Researcher: The target is the RNA chaperone Hfq from Enterococcus: MENRTTERQKAFRPKRPVKRMPNQRELLERKKGQLVKVAFLDGKMVTGTLLEIGKYECLLAVKEKEQPVIVYKHAIKYLY

The starting nanobody, numbered sequentially along its chain, is: QVQLQESGGGLVQPGGSLRLSCAASGSSSSFDPMGWYRQDPGKGRELVALITFGRQTVYAGSVKGRFTISRDNAKNTVYLEMSSLKPEDTAVYYCNAAIEISGDRLGNFWGQGTQVTVSS

Predicted structure:
Amino acid sequence: MENRTTERQKAFRPKRPVKRMPNQRELLERKKGQLVKVAFLDGKMVTGTLLEIGKYECLLAVKEKEQPVIVYKHAIKYLY
Amino acid sequence: QVQLQESGGGLVQPGGSLRLSCAASGSSSSFDPMGWYRQDPGKGRELVALITFGRQTVYAGSVKGRFTISRDNAKNTVYLEMSSLKPEDTAVYYCNAAIEISGDRLGNFWGQGTQVTVSS
Repeated sequence: MENRTTERQKAFRPKRPVKRMPNQRELLERKKGQLVKVAFLDGKMVTGTLLEIGKYECLLAVKEKEQPVIVYKHAIKYLY
Repeated sequence: QVQLQESGGGLVQPGGSLRLSCAASGSSSSFDPMGWYRQDPGKGRELVALITFGRQTVYAGSVKGRFTISRDNAKNTVYLEMSSLKPEDTAVYYCNAAIEISGDRLGNFWGQGTQVTVSS
């Protein structure tokens, strides 16, 4: 019966991680808690604070509204 | 010029309390949101709490129930009441405030930071 205790201990030079471009989800998560402008597919724009990020929607606090606004991600053209 | 001045940091024992204040000056515009971030050396800056002009709040999970954010809109001042402080709350706390500058542009401003140290 063959026992394999093969461990290769190598002194790894840490490979510098390749800094990759963040994907869209990561960019949006970085915006949580920040004031953003949201451009909708119908050409309207809204400024508000990004409160929460769900799977299909975001919660946006708009100064003129008493309640946060639910914004569906599929209606967003871009935001910044 | 917009400036954010933090105060209220310091050294406190575990279980203790501190109140941070941040007064914004240099603009007649309403800041929205205002809040607090914190940073350990060698780490990224993380959200602690924020409050909107309409007083909606967001808290980091690690501080919920122990910290309370509030604002005085007339003074452009945000406060963070910190209680039941733990050593892991030790960090530099930065005030943050945002404004819409011109309809197209958003401004995002940071204070210089105030040290909070929780140590026995």

Modeller: All structures here are computed, and each binding change is a model's estimate for that variant's interface rather than a measurement.

Researcher: The first trial is F53Y in the binder's CDR2, where phenylalanine rests against the target's K63. What does adding a hydroxyl do?

Modeller: Predicted binding is essentially unchanged. The binder settles into a different position, but tyrosine still lies against K63, so the hydroxyl seems to offer no advantage. F53 stays.

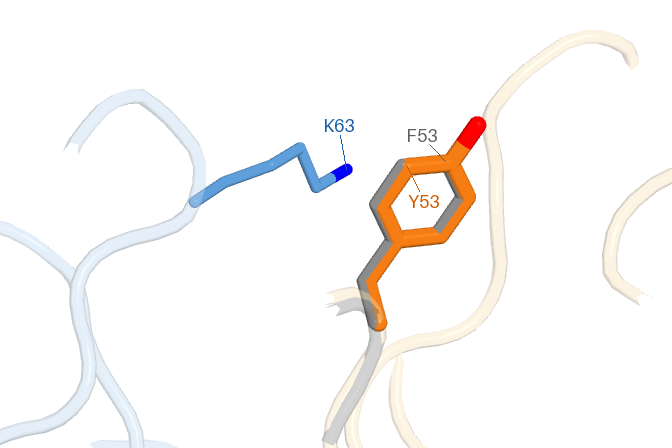
F53Y beside target K63, with the old binder laid onto the new pose, the old side chain gray, the new one orange and target residues blue. Each close-up shows one of several predicted models, with close polar atoms joined by dashes; a bond that most other predictions lack is treated as absent in the text.

Researcher: In CDR3, L106 nestles against the target's L35, V36 and K37. How does L106V fare?

Modeller: It is predicted to bind far worse. Valine keeps only the contact with L35. It is still hydrophobic, but probably too short to cover this stretch of strand, so leucine remains.

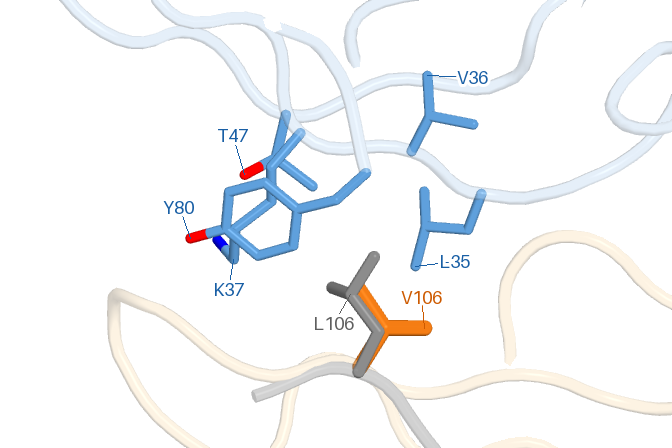
L106V with target L35, V36, K37, T47 and Y80.

Researcher: What about F53M, replacing the ring that meets target K63 with a flexible chain?

Modeller: The prediction hardly moves, and the mutation is not kept. Methionine makes no consistent contact with the target, which suggests that the ring's contact with K63 contributes little.

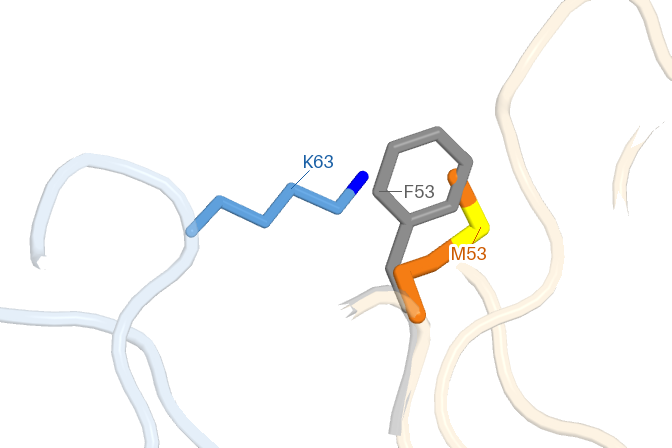
F53M near target K63.

Researcher: A98 in CDR3 sits against the target's L35. What happens with A98V?

Modeller: This is predicted to diminish binding sharply, and alanine stays. The variant cannot be placed reliably on the target, so its contacts are unknown. One plausible explanation is that a branched side chain needs more room than this spot allows.

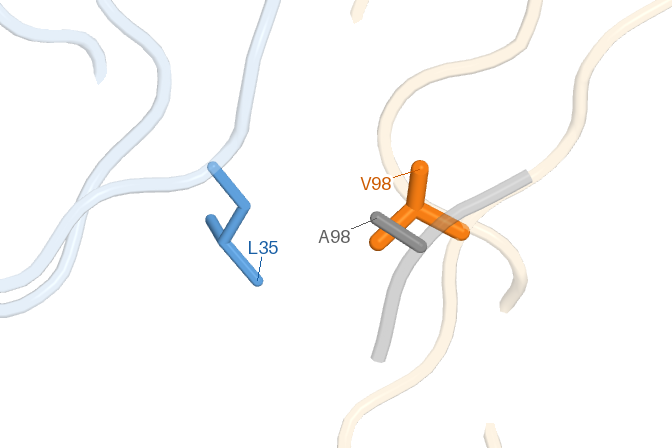
A98V with target L35.

Researcher: The backbone of D104, also in CDR3, hydrogen-bonds to target Y80. Does D104N change anything?

Modeller: Predicted binding holds level, so it is not adopted. Asparagine retains the bond, as one might expect when the main chain makes it, and the negative charge appears dispensable.

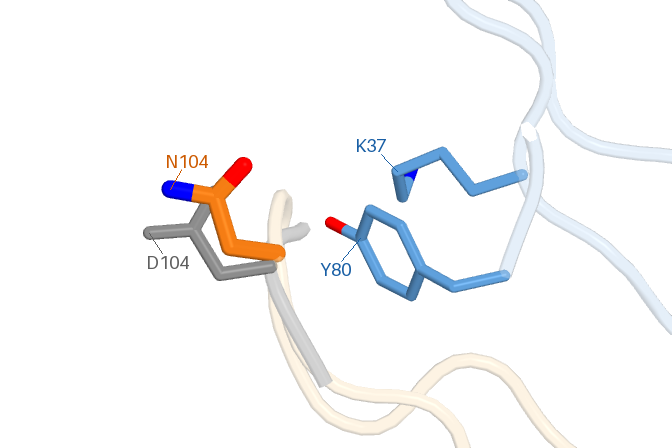
D104N with target K37 and Y80.

Researcher: L106F puts an aromatic ring where leucine meets the target's L35, V36 and K37. What is the result?

Modeller: The variant is predicted to bind worse and is dropped. Phenylalanine preserves those contacts and also reaches target T47, but the binder loses the hydrogen bonds from E100 to T47 and from D104 to Y80. The ring probably crowds the surrounding loop: touching more of the target can cost interactions nearby.

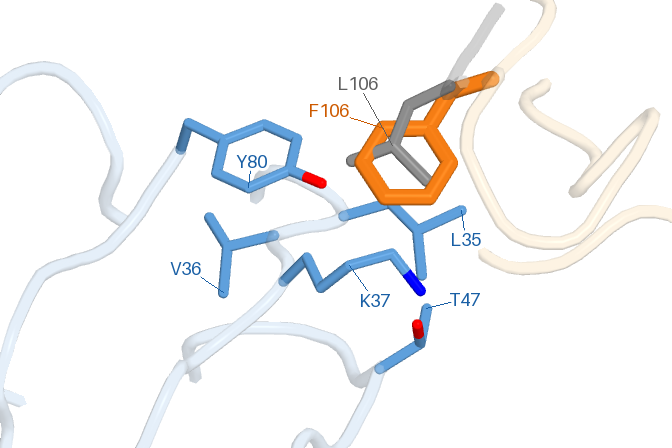
L106F alongside target L35, V36, K37, T47 and Y80.

Researcher: And L106A, leaving just a methyl group facing that same L35 to K37 strand?

Modeller: Predicted binding falls steeply, and no trustworthy bound arrangement emerges. With both smaller residues costing a great deal and the larger one also costing something, leucine seems to have the reach and shape for this site. It stays.

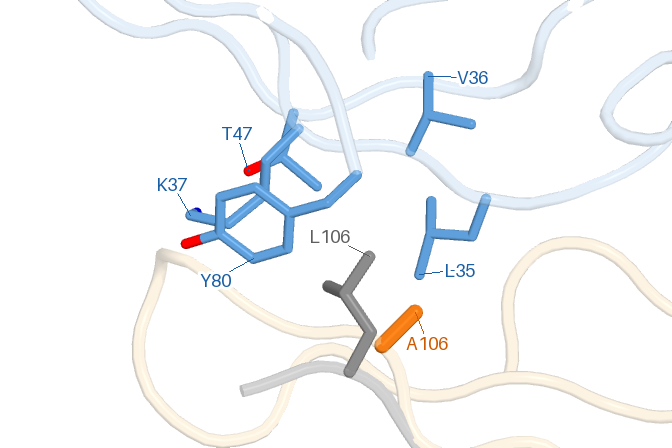
L106A, with the variant laid onto the earlier design's pose, near target L35, V36, K37, T47 and Y80.

Researcher: G103 in CDR3 only grazes the target's K37. How does G103S compare?

Modeller: It comes out even in predicted binding, so glycine remains. The serine's backbone forms a hydrogen bond with K37. That bond may merely replace one with water, leaving little net benefit.

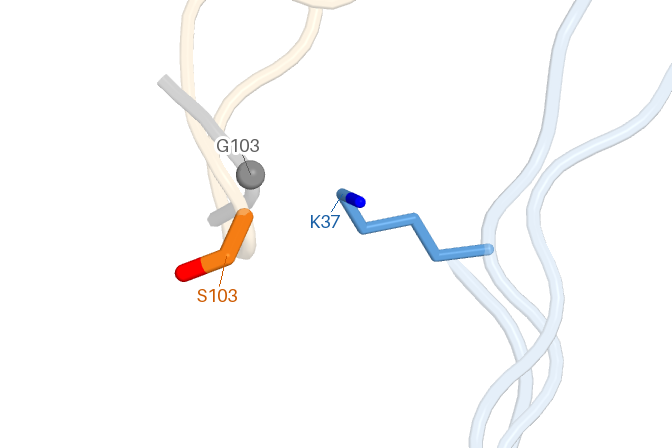
G103S beside target K37.

Researcher: What does D104S do at the position whose backbone bonds to target Y80?

Modeller: It makes no real difference to predicted binding and is left out. The bond persists with serine, as with asparagine, so the choice among these small polar side chains seems unimportant.

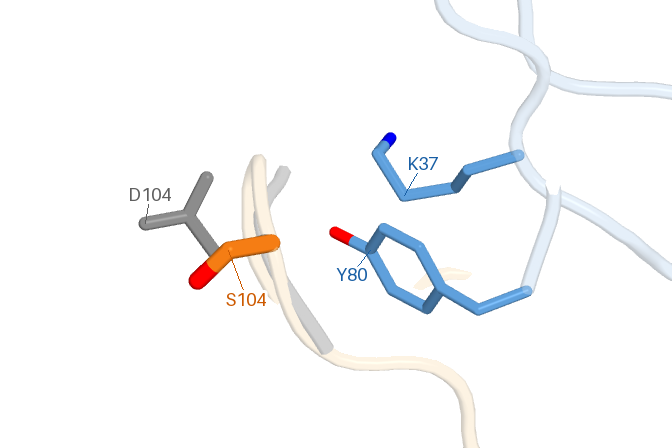
D104S near target K37 and Y80.

Researcher: In CDR1, P33 contacts the target's L35 and T49. What comes of P33F?

Modeller: It is predicted to diminish binding, so the starting sequence is still the best design so far. The binder repositions, with phenylalanine against target L35, A61, V62 and K63. Binder D32 gains a salt bridge to K63, and binder Y37 touches target G33 and hydrogen-bonds to its backbone. However, CDR2 loses the contacts of L50 with G33, T52 with T49 and Q56 with L51. The bulky ring probably levers that loop away from its seat.

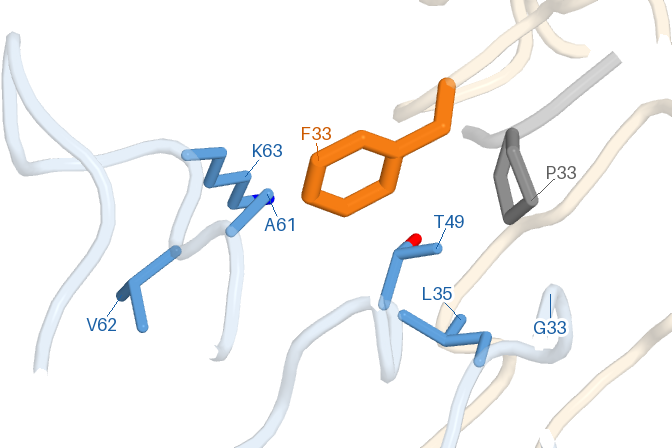
P33F with target G33, L35, T49, A61, V62 and K63.

Researcher: G54 in CDR2 has no lasting contact with the target. What about G54N?

Modeller: That is predicted to boost binding, and it becomes the best design so far. Asparagine hydrogen-bonds to the backbone of V62, K63 and K65 in a target loop. Its amide can both donate and accept hydrogen bonds, which likely suits the exposed main chain there, whereas glycine has no side chain to offer.

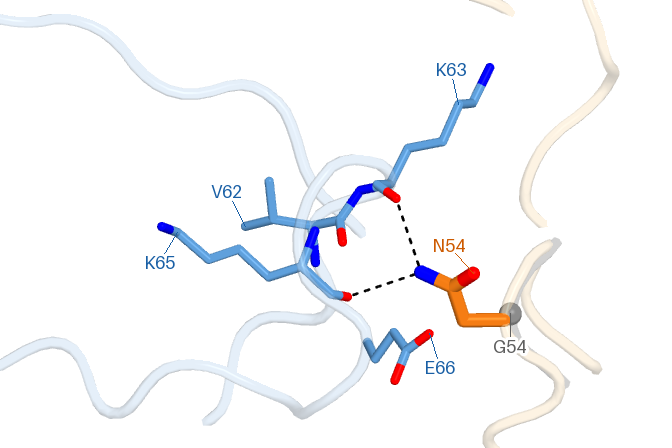
G54N with target V62, K63, K65 and E66.

Researcher: On that background, P33V replaces the proline lying against target L35 and T49. How does it do?

Modeller: It is predicted to bind better, making the design with both G54N and P33V the best so far. Valine itself touches only T49, but neighbouring binder D32 now lies against L35 and forms a salt bridge with K63. The backbone bond from D104 to Y80 disappears. Replacing the rigid proline may let CDR1 bring D32 into place, without the bulk of phenylalanine.

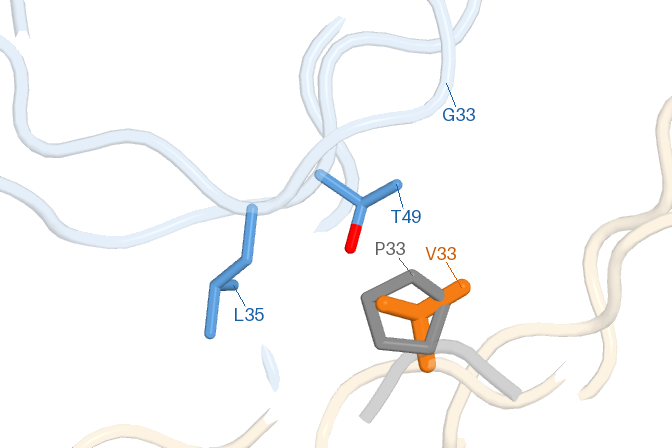
P33V with target G33, L35 and T49.

Researcher: S30 in CDR1 hydrogen-bonds through its backbone to target K63. What is the effect of S30D?

Modeller: Predicted binding stays where it was, and serine is retained. Aspartate keeps the backbone bond and adds a salt bridge to K63. That lysine already pairs with binder D32, so another acidic partner may have little to add.

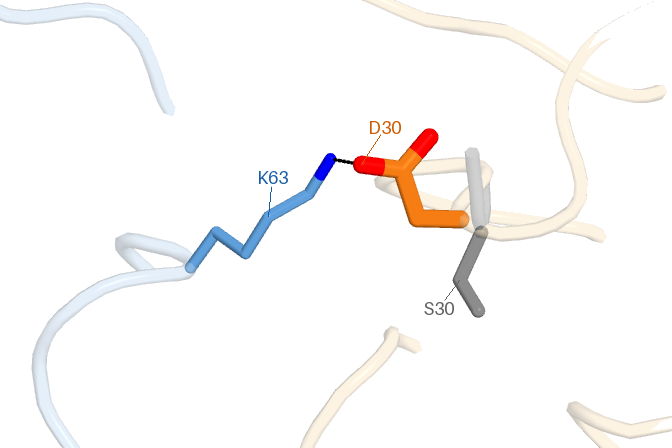
S30D beside target K63.

Researcher: I99 in CDR3 just brushes the target's L35 and K63. And with I99V?

Modeller: The predictions scarcely separate them, so isoleucine stays. Valine makes the same glancing contacts, suggesting that the extra carbon does little at the interface.

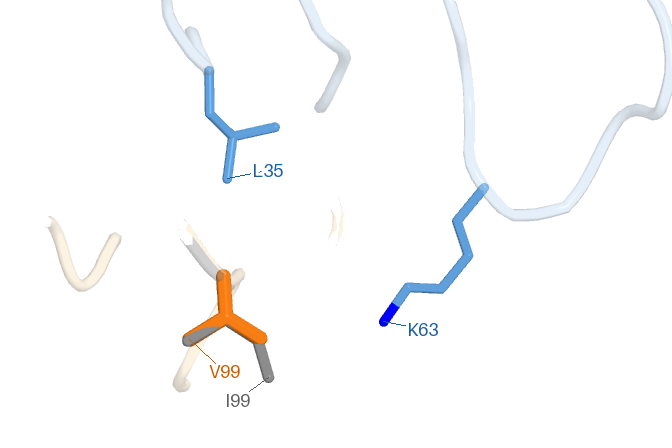
I99V with target L35 and K63.

Researcher: D32 in CDR1 touches target L35 and K63 and forms a salt bridge with the latter. What does D32W give?

Modeller: A design predicted to bind worse, which is discarded. Tryptophan spreads across target L35, T47, G48 and K63 but cannot form the salt bridge. The wider contact apparently fails to repay that loss, although charge and size change together, so either could be responsible.

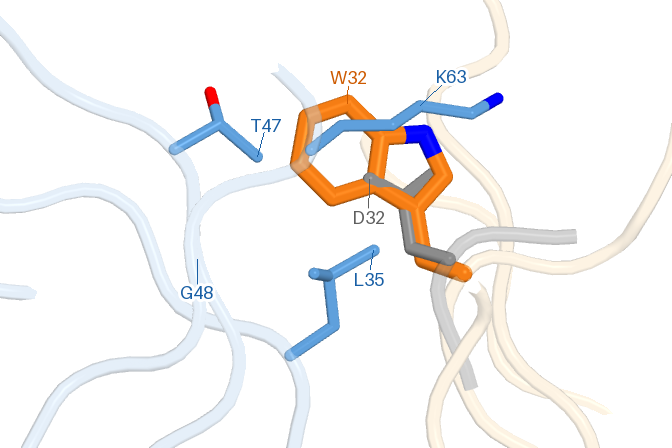
D32W with target L35, T47, G48 and K63.

Researcher: E100 in CDR3 forms a salt bridge with target K37, and both touches and hydrogen-bonds to T47. Where does E100D land?

Modeller: Level with the best design so far in predicted binding, so it is not carried forward. Aspartate maintains all those interactions, and binder D104 regains its backbone bond to Y80. Either length of acidic side chain seems able to serve here.

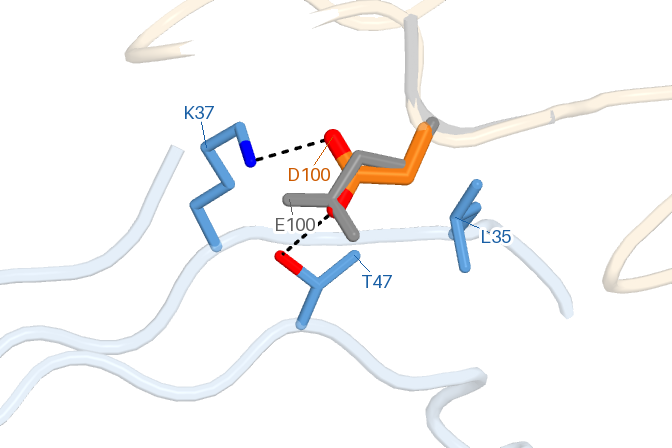
E100D with target L35, K37 and T47.

Researcher: V58 in CDR2 leans on the target's L51. How about V58T, similar in shape but polar?

Modeller: No clear change in binding is predicted, and valine remains. Threonine only skims target L51 and E52, so the closer hydrophobic contact is probably a minor contributor.

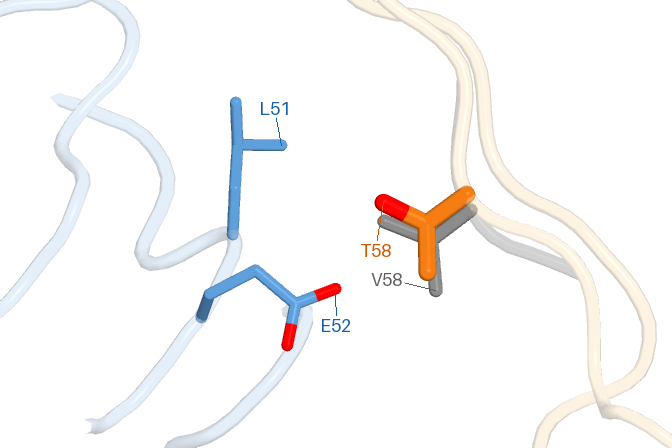
V58T near target L51 and E52.

Researcher: R105 in CDR3 makes faint contact with target K37. What follows from reversing its charge with R105E?

Modeller: Predicted binding is much as before, so arginine stays. An acid might be expected to attract the lysine, but glutamate finds no stable partner on the target. It probably faces solvent, where its charge matters little.

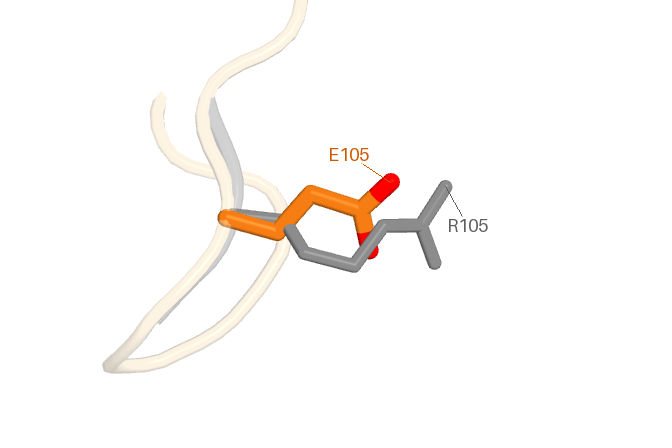
R105E, with no target residue close enough to be drawn.

Researcher: V33 in CDR1 rests on the target's T49. What does V33S do?

Modeller: It is predicted to bind comparably, and valine is kept. Serine has only marginal contact with T49, so hydrophobic packing there is unlikely to explain valine's earlier gain. This fits the idea that what helps is removing proline while keeping the side chain small.

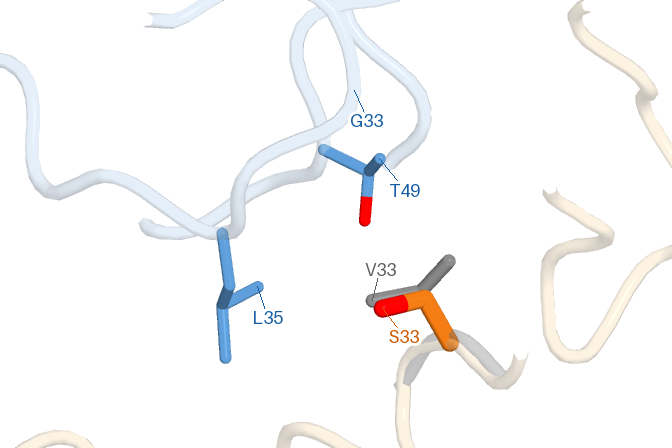
V33S with target G33, L35 and T49.

Researcher: Which design is best overall?

Modeller: The one carrying G54N and P33V. It is predicted to bind far better than the start, though its modelled interface is only moderately certain. Its sequence is: QVQLQESGGGLVQPGGSLRLSCAASGSSSSFDVMGWYRQDPGKGRELVALITFNRQTVYAGSVKGRFTISRDNAKNTVYLEMSSLKPEDTAVYYCNAAIEISGDRLGNFWGQGTQVTVSS

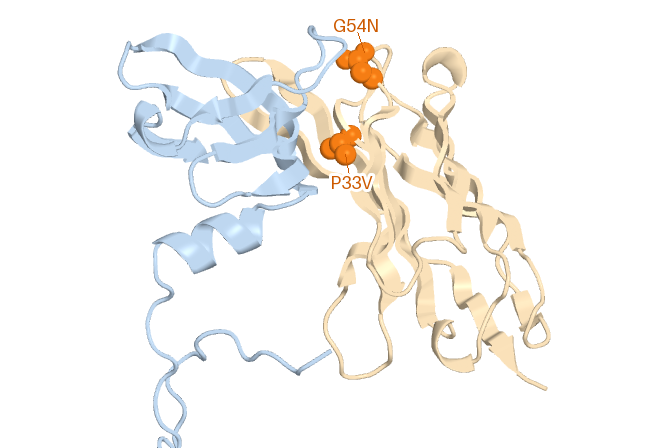
The whole final complex, with the target pale blue, the binder pale orange and the side chains that differ from the start as orange spheres.

Researcher: What does this target want from a binder?

Modeller: The predictions favor a close fit along the target's L35 to K37 strand, with leucine at binder position 106 and the small alanine at 98. Around the target's V62 to K65 loop, they favor asparagine at 54 to bond with the backbone, aspartate at 32 to pair with K63, and a small residue such as valine or serine at 33. Either acid at 100 engages target K37 and T47, though no uncharged residue is tested there. Binder L50, T52 and Q56 complete the modelled interface, meeting target G33, T49, A61, L51, E66 and P68, but their preferences are also untested.

Binder positions 30, 53, 58, 99, 103, 104 and 105 tolerate the mutations tried, and an added hydrogen bond or salt bridge does not guarantee a predicted gain. The predictions argue against shortening L106, enlarging A98 to valine, or placing a bulky aromatic residue at 32, 33 or 106.